This nanobody is designed against DNA ligase (ATP) from Robinsoniella, in a sequence that may be one domain of the protein; each chain is numbered sequentially as shown.

Target: MANEEYIVTGYIYKVRNIYSLVLGRYRNGRLLYKGHITLGVSAGVIKTLVPTGRNPFSILPKGNENAIWVAHQVCTVEYIPNTKGAMRQPVFKGMRLDVYPEEVEE

Starting nanobody: EVQLVESGGGLVQAGESLRLSCAASGSIISDGIAGWYRQPPGKQREGVAAIFSDDTANYAESVKGRFAISKANAKNTVYLQMNSLRPEDTAVYYCKVVTPKKNYWGQGTQVTVSS

This is the structural model for those sequences.
Amino acid sequence: MANEEYIVTGYIYKVRNIYSLVLGRYRNGRLLYKGHITLGVSAGVIKTLVPTGRNPFSILPKGNENAIWVAHQVCTVEYIPNTKGAMRQPVFKGMRLDVYPEEVEE
Amino acid sequence: EVQLVESGGGLVQAGESLRLSCAASGSIISDGIAGWYRQPPGKQREGVAAIFSDDTANYAESVKGRFAISKANAKNTVYLQMNSLRPEDTAVYYCKVVTPKKNYWGQGTQVTVSS
Repeated sequence: MANEEYIVTGYIYKVRNIYSLVLGRYRNGRLLYKGHITLGVSAGVIKTLVPTGRNPFSILPKGNENAIWVAHQVCTVEYIPNTKGAMRQPVFKGMRLDVYPEEVEE
Repeated sequence: EVQLVESGGGLVQAGESLRLSCAASGSIISDGIAGWYRQPPGKQREGVAAIFSDDTANYAESVKGRFAISKANAKNTVYLQMNSLRPEDTAVYYCKVVTPKKNYWGQGTQVTVSS
């Protein structure tokens, strides 16, 4: 199992009381889209997020047309890494209020 | 197609209050996430407040303690009470309602706060 930090950039309201977080990480000062995470995300976490109304990615990533963009924060994700480094079975493990989003790099 | 219409904007002096209303033409407020956004002149649109289906609310730091979001599900309306207004609150204010199917935006109402 890997435990890694990701930037929370927004969320998507999937169905009643079920939300996905929209993840990112920096590479050389550029914010890269790193997919969604749903498992372990509570409505309580969503209610702490402050909406901005601004897409932070240079190109809107596919599947995020209805995302609610938020002030960036950091979370921890637990997952099974595949041979290409992608996340398998990601689980949200909590917010990291002690980590600045600018510090979260590939 | 459900529409959102904002009202209650206007010109006021610093320190005064305004109440904005956002009326939905259909029943989307009770189960949606309703919110207010604003676009100050020459600046990007920013979030102001949101209210969830269970009436839990959150606020941008710059408006905490001054603004209050509320809703009346029976009237399909969400409100923003804006107290102790400051010149920097000058903006076009937009209502937004988020549902699993789609997001709805109003056309906006102008709020101008003179010093």

Everything said here about structure and binding comes from computer predictions, not from laboratory measurements.

Problem: Asp31 sits in CDR1 and Pro100 in CDR3. What happens if both become flexible, greasy side chains, through Asp31Met and Pro100Leu?

Solution: The pair is expected to hurt, and by a wide margin, so the starting design remains the current lead. There, Asp31 forms a salt bridge with the target's Arg16 and a backbone hydrogen bond to Tyr13, while Pro100 packs against Tyr13, Lys14 and Val15. The new design has no dependable predicted placement, so its contacts can't be read. One likely factor is charge: methionine can't form a salt bridge with Arg16.

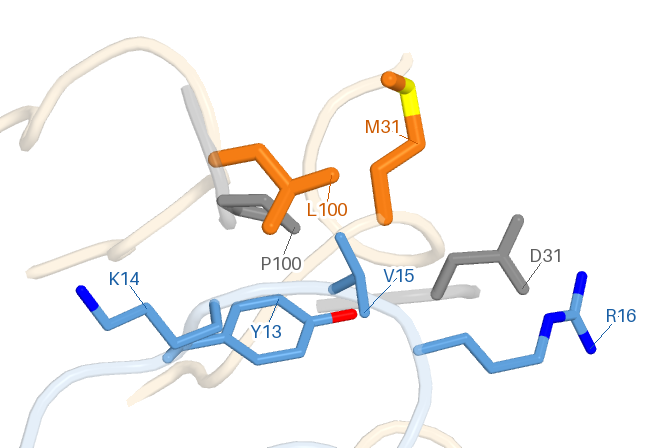
Asp31Met and Pro100Leu beside target residues Tyr13, Lys14, Val15 and Arg16, with old side chains in gray, new ones in orange and the target's in blue. These views use one predicted model apiece and draw its polar contacts as dashes; the text goes by what most predictions agree on, which may be fewer bonds.

Problem: Can CDR1 manage with a slightly smaller side chain while CDR3 gains an aromatic one? The mutations are Ile33Val and Lys102Tyr.

Solution: Predicted binding is essentially unchanged, and the current lead stays in place. Ile33 packs on the target's Tyr13 and Tyr19; Val33 keeps Tyr13 and swaps Tyr19 for Ile68. Lys102 only grazes Asn66, and Tyr102 finds no lasting partner. Valine is probably tolerated because it is still a compact, greasy side chain among greasy neighbors.

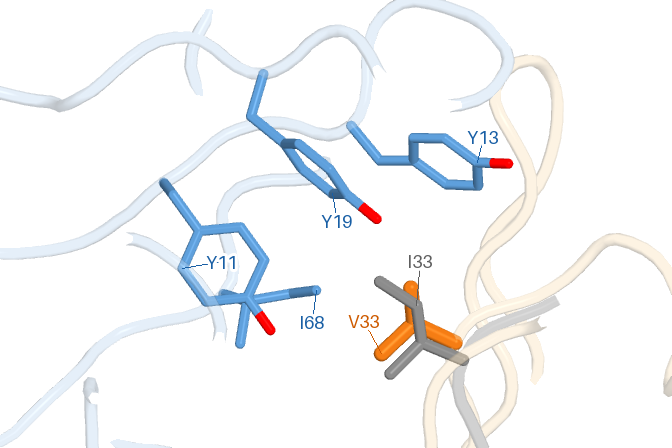
Ile33Val beside target residues Tyr11, Tyr13, Tyr19 and Ile68.

Problem: The same two positions can be changed differently, with Ile33Leu in CDR1 and Lys102Gly in CDR3. Does leucine do the job of isoleucine here?

Solution: Computed binding goes down sharply, and neither mutation is kept. The current lead has Ile33 against Tyr13 and Tyr19 of the target, plus a faint touch from Lys102 to Asn66. No reliable pose emerges for the new design, so the contacts don't explain the drop. Leucine and glycine arrive together, and either could be responsible.

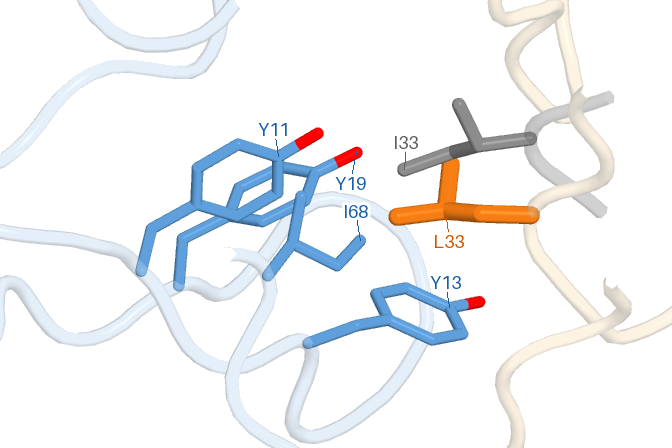
Ile33Leu beside target residues Tyr11, Tyr13, Tyr19 and Ile68.

Problem: CDR2 carries an acid at position 54 and an aromatic residue at 59. What if both shrink to serine, as Asp54Ser and Tyr59Ser?

Solution: Predicted binding is much weaker, and the current lead stands. Asp54 makes a salt bridge with the target's Lys47, whereas Tyr59 has only marginal contact with Val50. The model can't place the double mutant with confidence. A plausible reason is that serine carries no charge to pair with Lys47, though the loss of Tyr59 can't be ruled out.

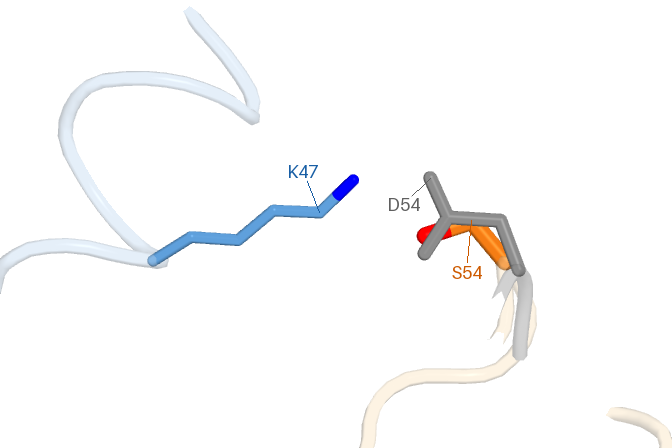
Asp54Ser beside target residue Lys47, with the variant laid onto the earlier design's pose.

Problem: Could a large aromatic side chain serve at position 54 instead? This design combines Asp54Tyr in CDR2 with Asn103Ile in CDR3.

Solution: This one is expected to hurt badly, and it is set aside. The current lead uses Asp54 for the Lys47 salt bridge and Asn103 for packing on Asn66 and a side-chain hydrogen bond to that residue's backbone. With the mutations, the predicted pose is too uncertain to interpret. Tyrosine, like serine, can't supply the negative charge, which may be part of the trouble.

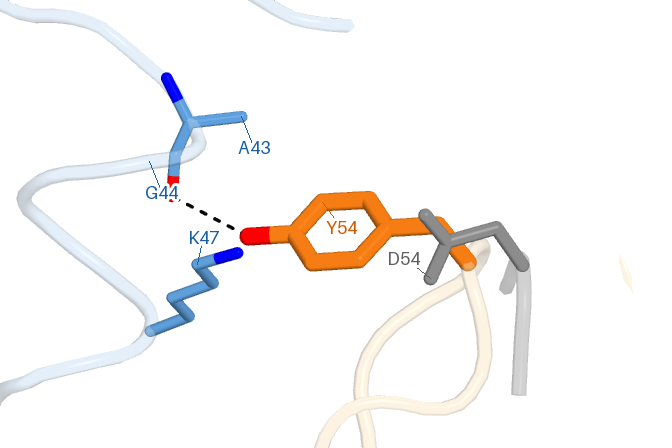
Asp54Tyr beside target residues Ala43, Gly44 and Lys47.

Problem: What does a second acid in CDR2 do? Thr56Asp is tried alongside Gly32Ala, a small addition in CDR1.

Solution: Predicted binding is improved, and both mutations go into the current lead. Thr56 only packs on the target's Lys47; Asp56 keeps that packing and adds a salt bridge. Ala32 merely brushes Tyr13, where Gly32 had no steady contact. Nearby, the Arg45 side chain gains a hydrogen bond to the backbone of Gly53, while Gly47 loses one with Thr52. Opposite charges at Asp56 and Lys47 probably contribute, but the two mutations are not tested apart.

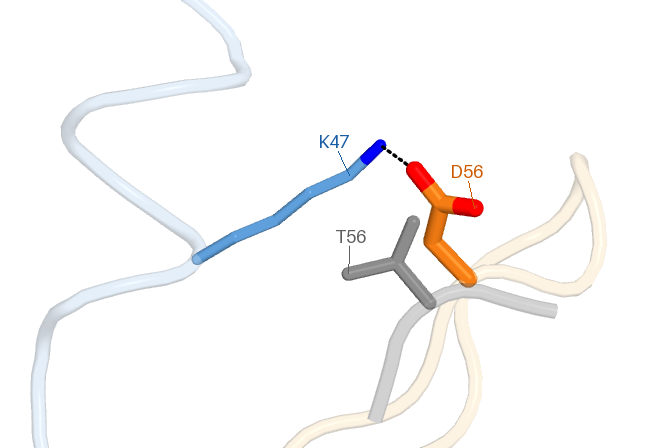
Thr56Asp beside target residue Lys47.

Problem: Next comes the CDR3 tip, with Thr99Asp and Lys101Thr. How does the loop respond to an added acid and a lost base?

Solution: Predicted affinity increases, and the current lead takes on both. The mutated residues themselves show little change: position 99 still just grazes Tyr13, and position 101 still makes its backbone hydrogen bond to Asn66. The difference appears at the binder's Asn103, which gives up packing on Asn66 for hydrogen bonds to that residue and to the backbone of Glu65. The gain may therefore be indirect, through the loop's arrangement.

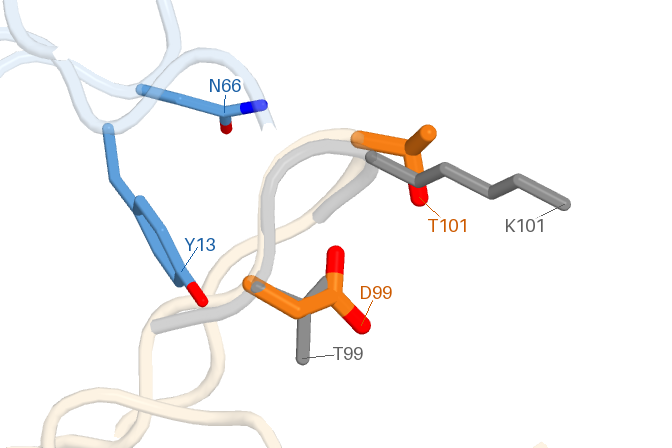
Thr99Asp and Lys101Thr beside target residues Tyr13 and Asn66.

Problem: Do residues at the margin of the interface matter? Ala57Thr in CDR2 and Lys96Ser in CDR3 put the question to the model.

Solution: Computed binding goes up, so the two are carried forward. Position 57 has no steady target contact before or after, and Ser96 loses the light touch Lys96 had with Ala67. Elsewhere, backbone hydrogen bonds to Asn66 appear from Asp99 and Pro100, while those from Thr101 and Asn103 disappear, as does the Asn103 side chain's bond to the backbone of Glu65. This trade doesn't clearly explain the improvement.

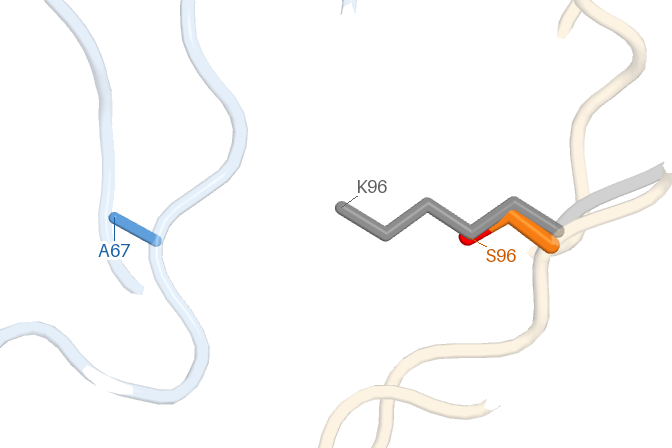
Lys96Ser beside target residue Ala67.

Problem: Must position 52 in CDR2 be aromatic? Phe52Ile tests it, together with Asp99Tyr in CDR3.

Solution: Predicted affinity decreases steeply, and the current lead is retained. Its Phe52 packs on the target's Ile46 and Lys47, and Asp99 offers a backbone hydrogen bond to Asn66. The altered design yields no trustworthy pose. Isoleucine is greasy but lacks the flat ring of phenylalanine, which may matter here; Asp99Tyr could equally be at fault.

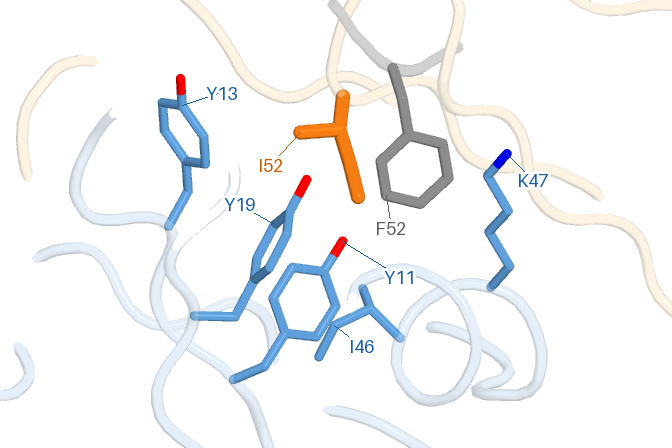
Phe52Ile beside target residues Tyr11, Tyr13, Tyr19, Ile46 and Lys47.

Problem: What about a smaller greasy residue at 52 and a small polar one at 99, as Phe52Val and Asp99Ser?

Solution: Again the pair is expected to hurt severely, and neither mutation is adopted. The contacts at stake are the same: Phe52 against Ile46 and Lys47, and the backbone of Asp99 with Asn66. No settled placement replaces them. Valine also lacks the ring and is smaller still, so lost aromatic packing remains a reasonable suspicion rather than a finding.

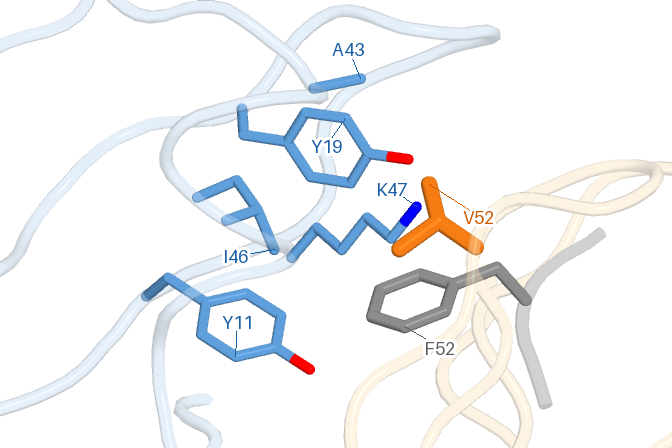
Phe52Val beside target residues Tyr11, Tyr19, Ala43, Ile46 and Lys47.

Problem: Can two side chains each grow by one carbon? Asp56Glu lengthens the acid in CDR2, and Val98Leu enlarges a greasy residue in CDR3.

Solution: Predicted binding is far weaker, and the current lead doesn't change. Yet Glu56 keeps both the packing and the salt bridge with Lys47, and Leu98 packs on Tyr13 as well as Ile68, where Val98 has only Ile68. The visible cost lies in the backbone hydrogen bonds from Asp99 and Pro100 to Asn66, both gone, though Asn103 gains one. Leucine's extra bulk may disturb the loop, but the contacts explain such a large drop only in part.

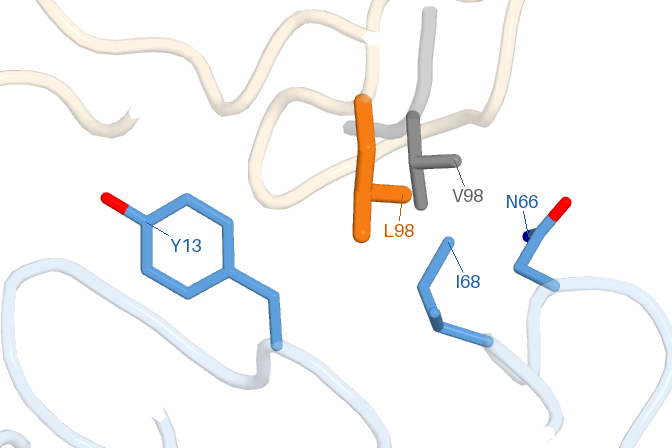
Val98Leu beside target residues Tyr13, Asn66 and Ile68.

Problem: How much does the charge at position 54 matter if the shape is nearly kept? Asp54Asn is combined with Asp56Glu, both in CDR2.

Solution: Computed binding goes down by a large amount, leaving the current lead as it was. Asp54 has a salt bridge with the target's Lys47; Asn54 barely meets that lysine. Glu56 preserves the contacts of Asp56. The lost charge at 54 is the clearest change and a likely contributor, although Asp56Glu is present too.

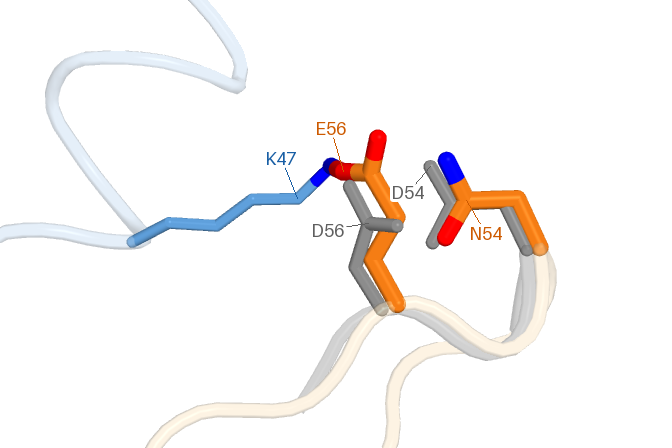
Asp56Glu and Asp54Asn beside target residue Lys47.

Problem: What if the aromatic group moves from CDR2 to CDR3? Phe52Gln removes one ring, and Pro100Trp adds another.

Solution: Predicted binding is reduced drastically, and the design is dropped. In the current lead, Phe52 packs on Ile46 and Lys47, while Pro100 packs on Tyr13 and Lys14 and has a backbone hydrogen bond to Asn66. The model finds no convincing pose for the replacement. Polar glutamine is a poor stand-in for a greasy ring, but tryptophan's bulk might also be to blame.

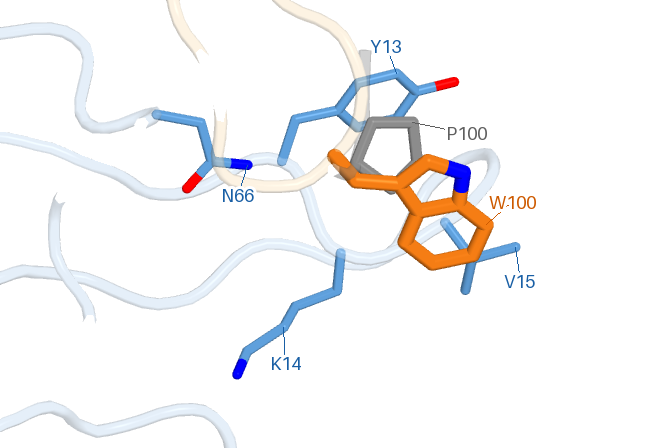
Pro100Trp beside target residues Tyr13, Lys14, Val15 and Asn66, with the variant laid onto the earlier design's pose.

Problem: Is there room for adjustment in CDR1? Ala32Ser adds a hydroxyl group, and Ile33Val trims a neighbor.

Solution: Predicted binding is about level with the current lead, which is kept. Ser32 touches Tyr13 as lightly as Ala32 does. Ile33 packs on Tyr11, Tyr13 and Ile68, and Val33 on Tyr13, Tyr19 and Ile68. Asp31 gains packing on Tyr13 as Phe52 loses Ile46. Valine still offers a compact greasy surface, which fits the near-neutral result.

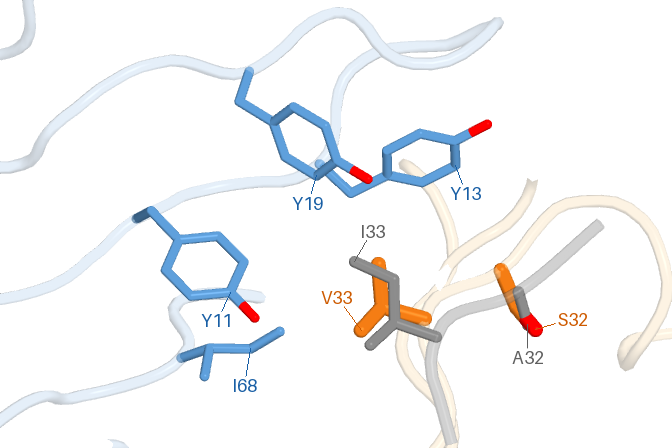
Ile33Val and Ala32Ser beside target residues Tyr11, Tyr13, Tyr19 and Ile68.

Problem: What do two aromatic residues do in CDR3? The mutations are Pro100Tyr and Lys102Phe.

Solution: Predicted binding is stronger, and both become part of the current lead. Pro100 packs on Tyr13 and Lys14; Tyr100 adds Val15 and a side-chain hydrogen bond to the backbone of Arg16, keeping the backbone bond to Asn66. Lys102 hardly meets Asn66, whereas Phe102 packs on Glu65. Asn103 also gains a backbone-to-backbone bond with Glu65 and packing on Asn66. Tyrosine's mix of ring and hydroxyl probably suits this patch, but the share owed to each mutation is unknown.

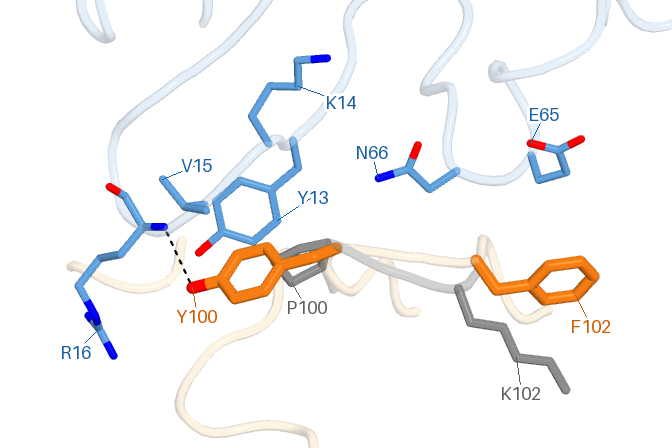
Pro100Tyr and Lys102Phe beside target residues Tyr13, Lys14, Val15, Arg16, Glu65 and Asn66.

Problem: Can position 100 be greasy without being aromatic, and can position 99 carry the opposite charge? Asp99Arg and Tyr100Met ask both at once.

Solution: Predicted binding is weaker, and the current lead keeps Asp99 and Tyr100. Met100 retains only the backbone hydrogen bond to Asn66, losing the packing on Tyr13, Lys14 and Val15 and the side-chain bond to Arg16's backbone. Arg99 has no steady contact. Asp31 also loses its ties to Tyr13 and Arg16, and Phe52 its packing on Ile46, while Ile33 picks up Tyr11. Methionine has neither ring nor hydroxyl, which probably accounts for some of the decline.

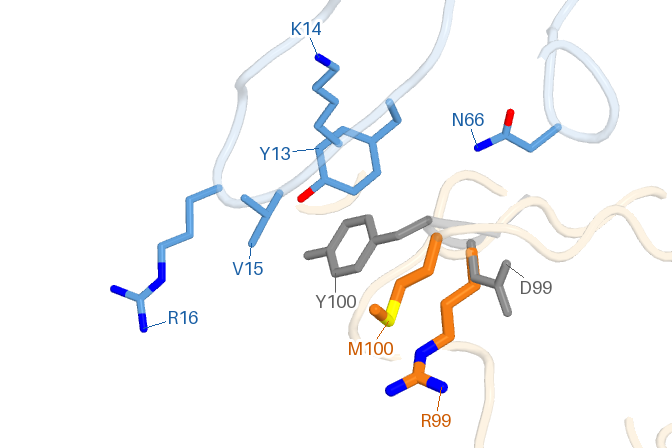
Tyr100Met and Asp99Arg beside target residues Tyr13, Lys14, Val15, Arg16 and Asn66.

The best design overall is therefore the one carrying Gly32Ala, Thr56Asp, Ala57Thr, Lys96Ser, Thr99Asp, Pro100Tyr, Lys101Thr and Lys102Phe, with far stronger predicted binding than the starting nanobody.

Final nanobody: EVQLVESGGGLVQAGESLRLSCAASGSIISDAIAGWYRQPPGKQREGVAAIFSDDDTNYAESVKGRFAISKANAKNTVYLQMNSLRPEDTAVYYCSVVDYTFNYWGQGTQVTVSS

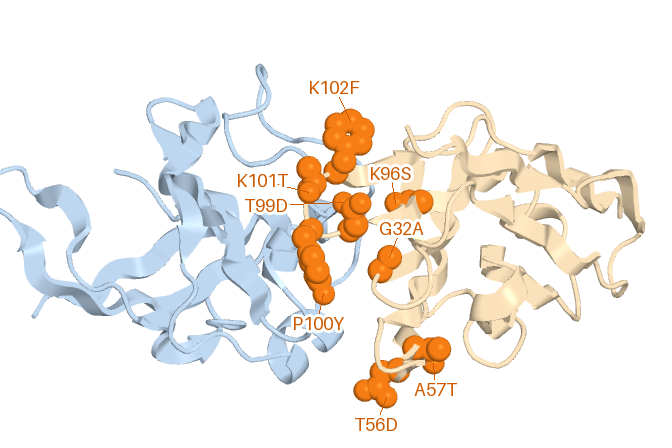
The whole final complex, with the target in pale blue, the binder in pale orange and the side chains that differ from the start as orange spheres.

What does this target want from a binder? The predictions favor acids in CDR2 facing the target's Lys47. Asp54 is the more thoroughly tested: serine, tyrosine and asparagine all came with large predicted losses, though always beside another mutation. Asp56 arrived in an improved pair, and glutamate there kept the salt bridge but appeared only in designs that fell, so aspartate is the safer choice.

Beside them, position 52 favors phenylalanine against Ile46 and Lys47; isoleucine, valine and glutamine all appeared in much weaker designs. In CDR1, position 33 favors a compact greasy residue. Isoleucine and valine look interchangeable, while leucine carries a doubtful record. Asp31 is worth keeping for Arg16.

In CDR3, tyrosine is the best-supported choice at position 100, reaching Tyr13, Lys14, Val15 and Arg16; leucine, tryptophan and methionine all came in weaker pairs. Val98, Asp99 and Asn103 are also best left alone, since every replacement tried from the current lead coincided with a loss. Phenylalanine at 102 belongs to an improved pair, but tyrosine there was neutral in an earlier background.

The main things to avoid are removing the charge at 54, replacing the ring at 52 and assuming that any greasy residue will do. Most mutations came in pairs, so these are preferences to test, not settled rules.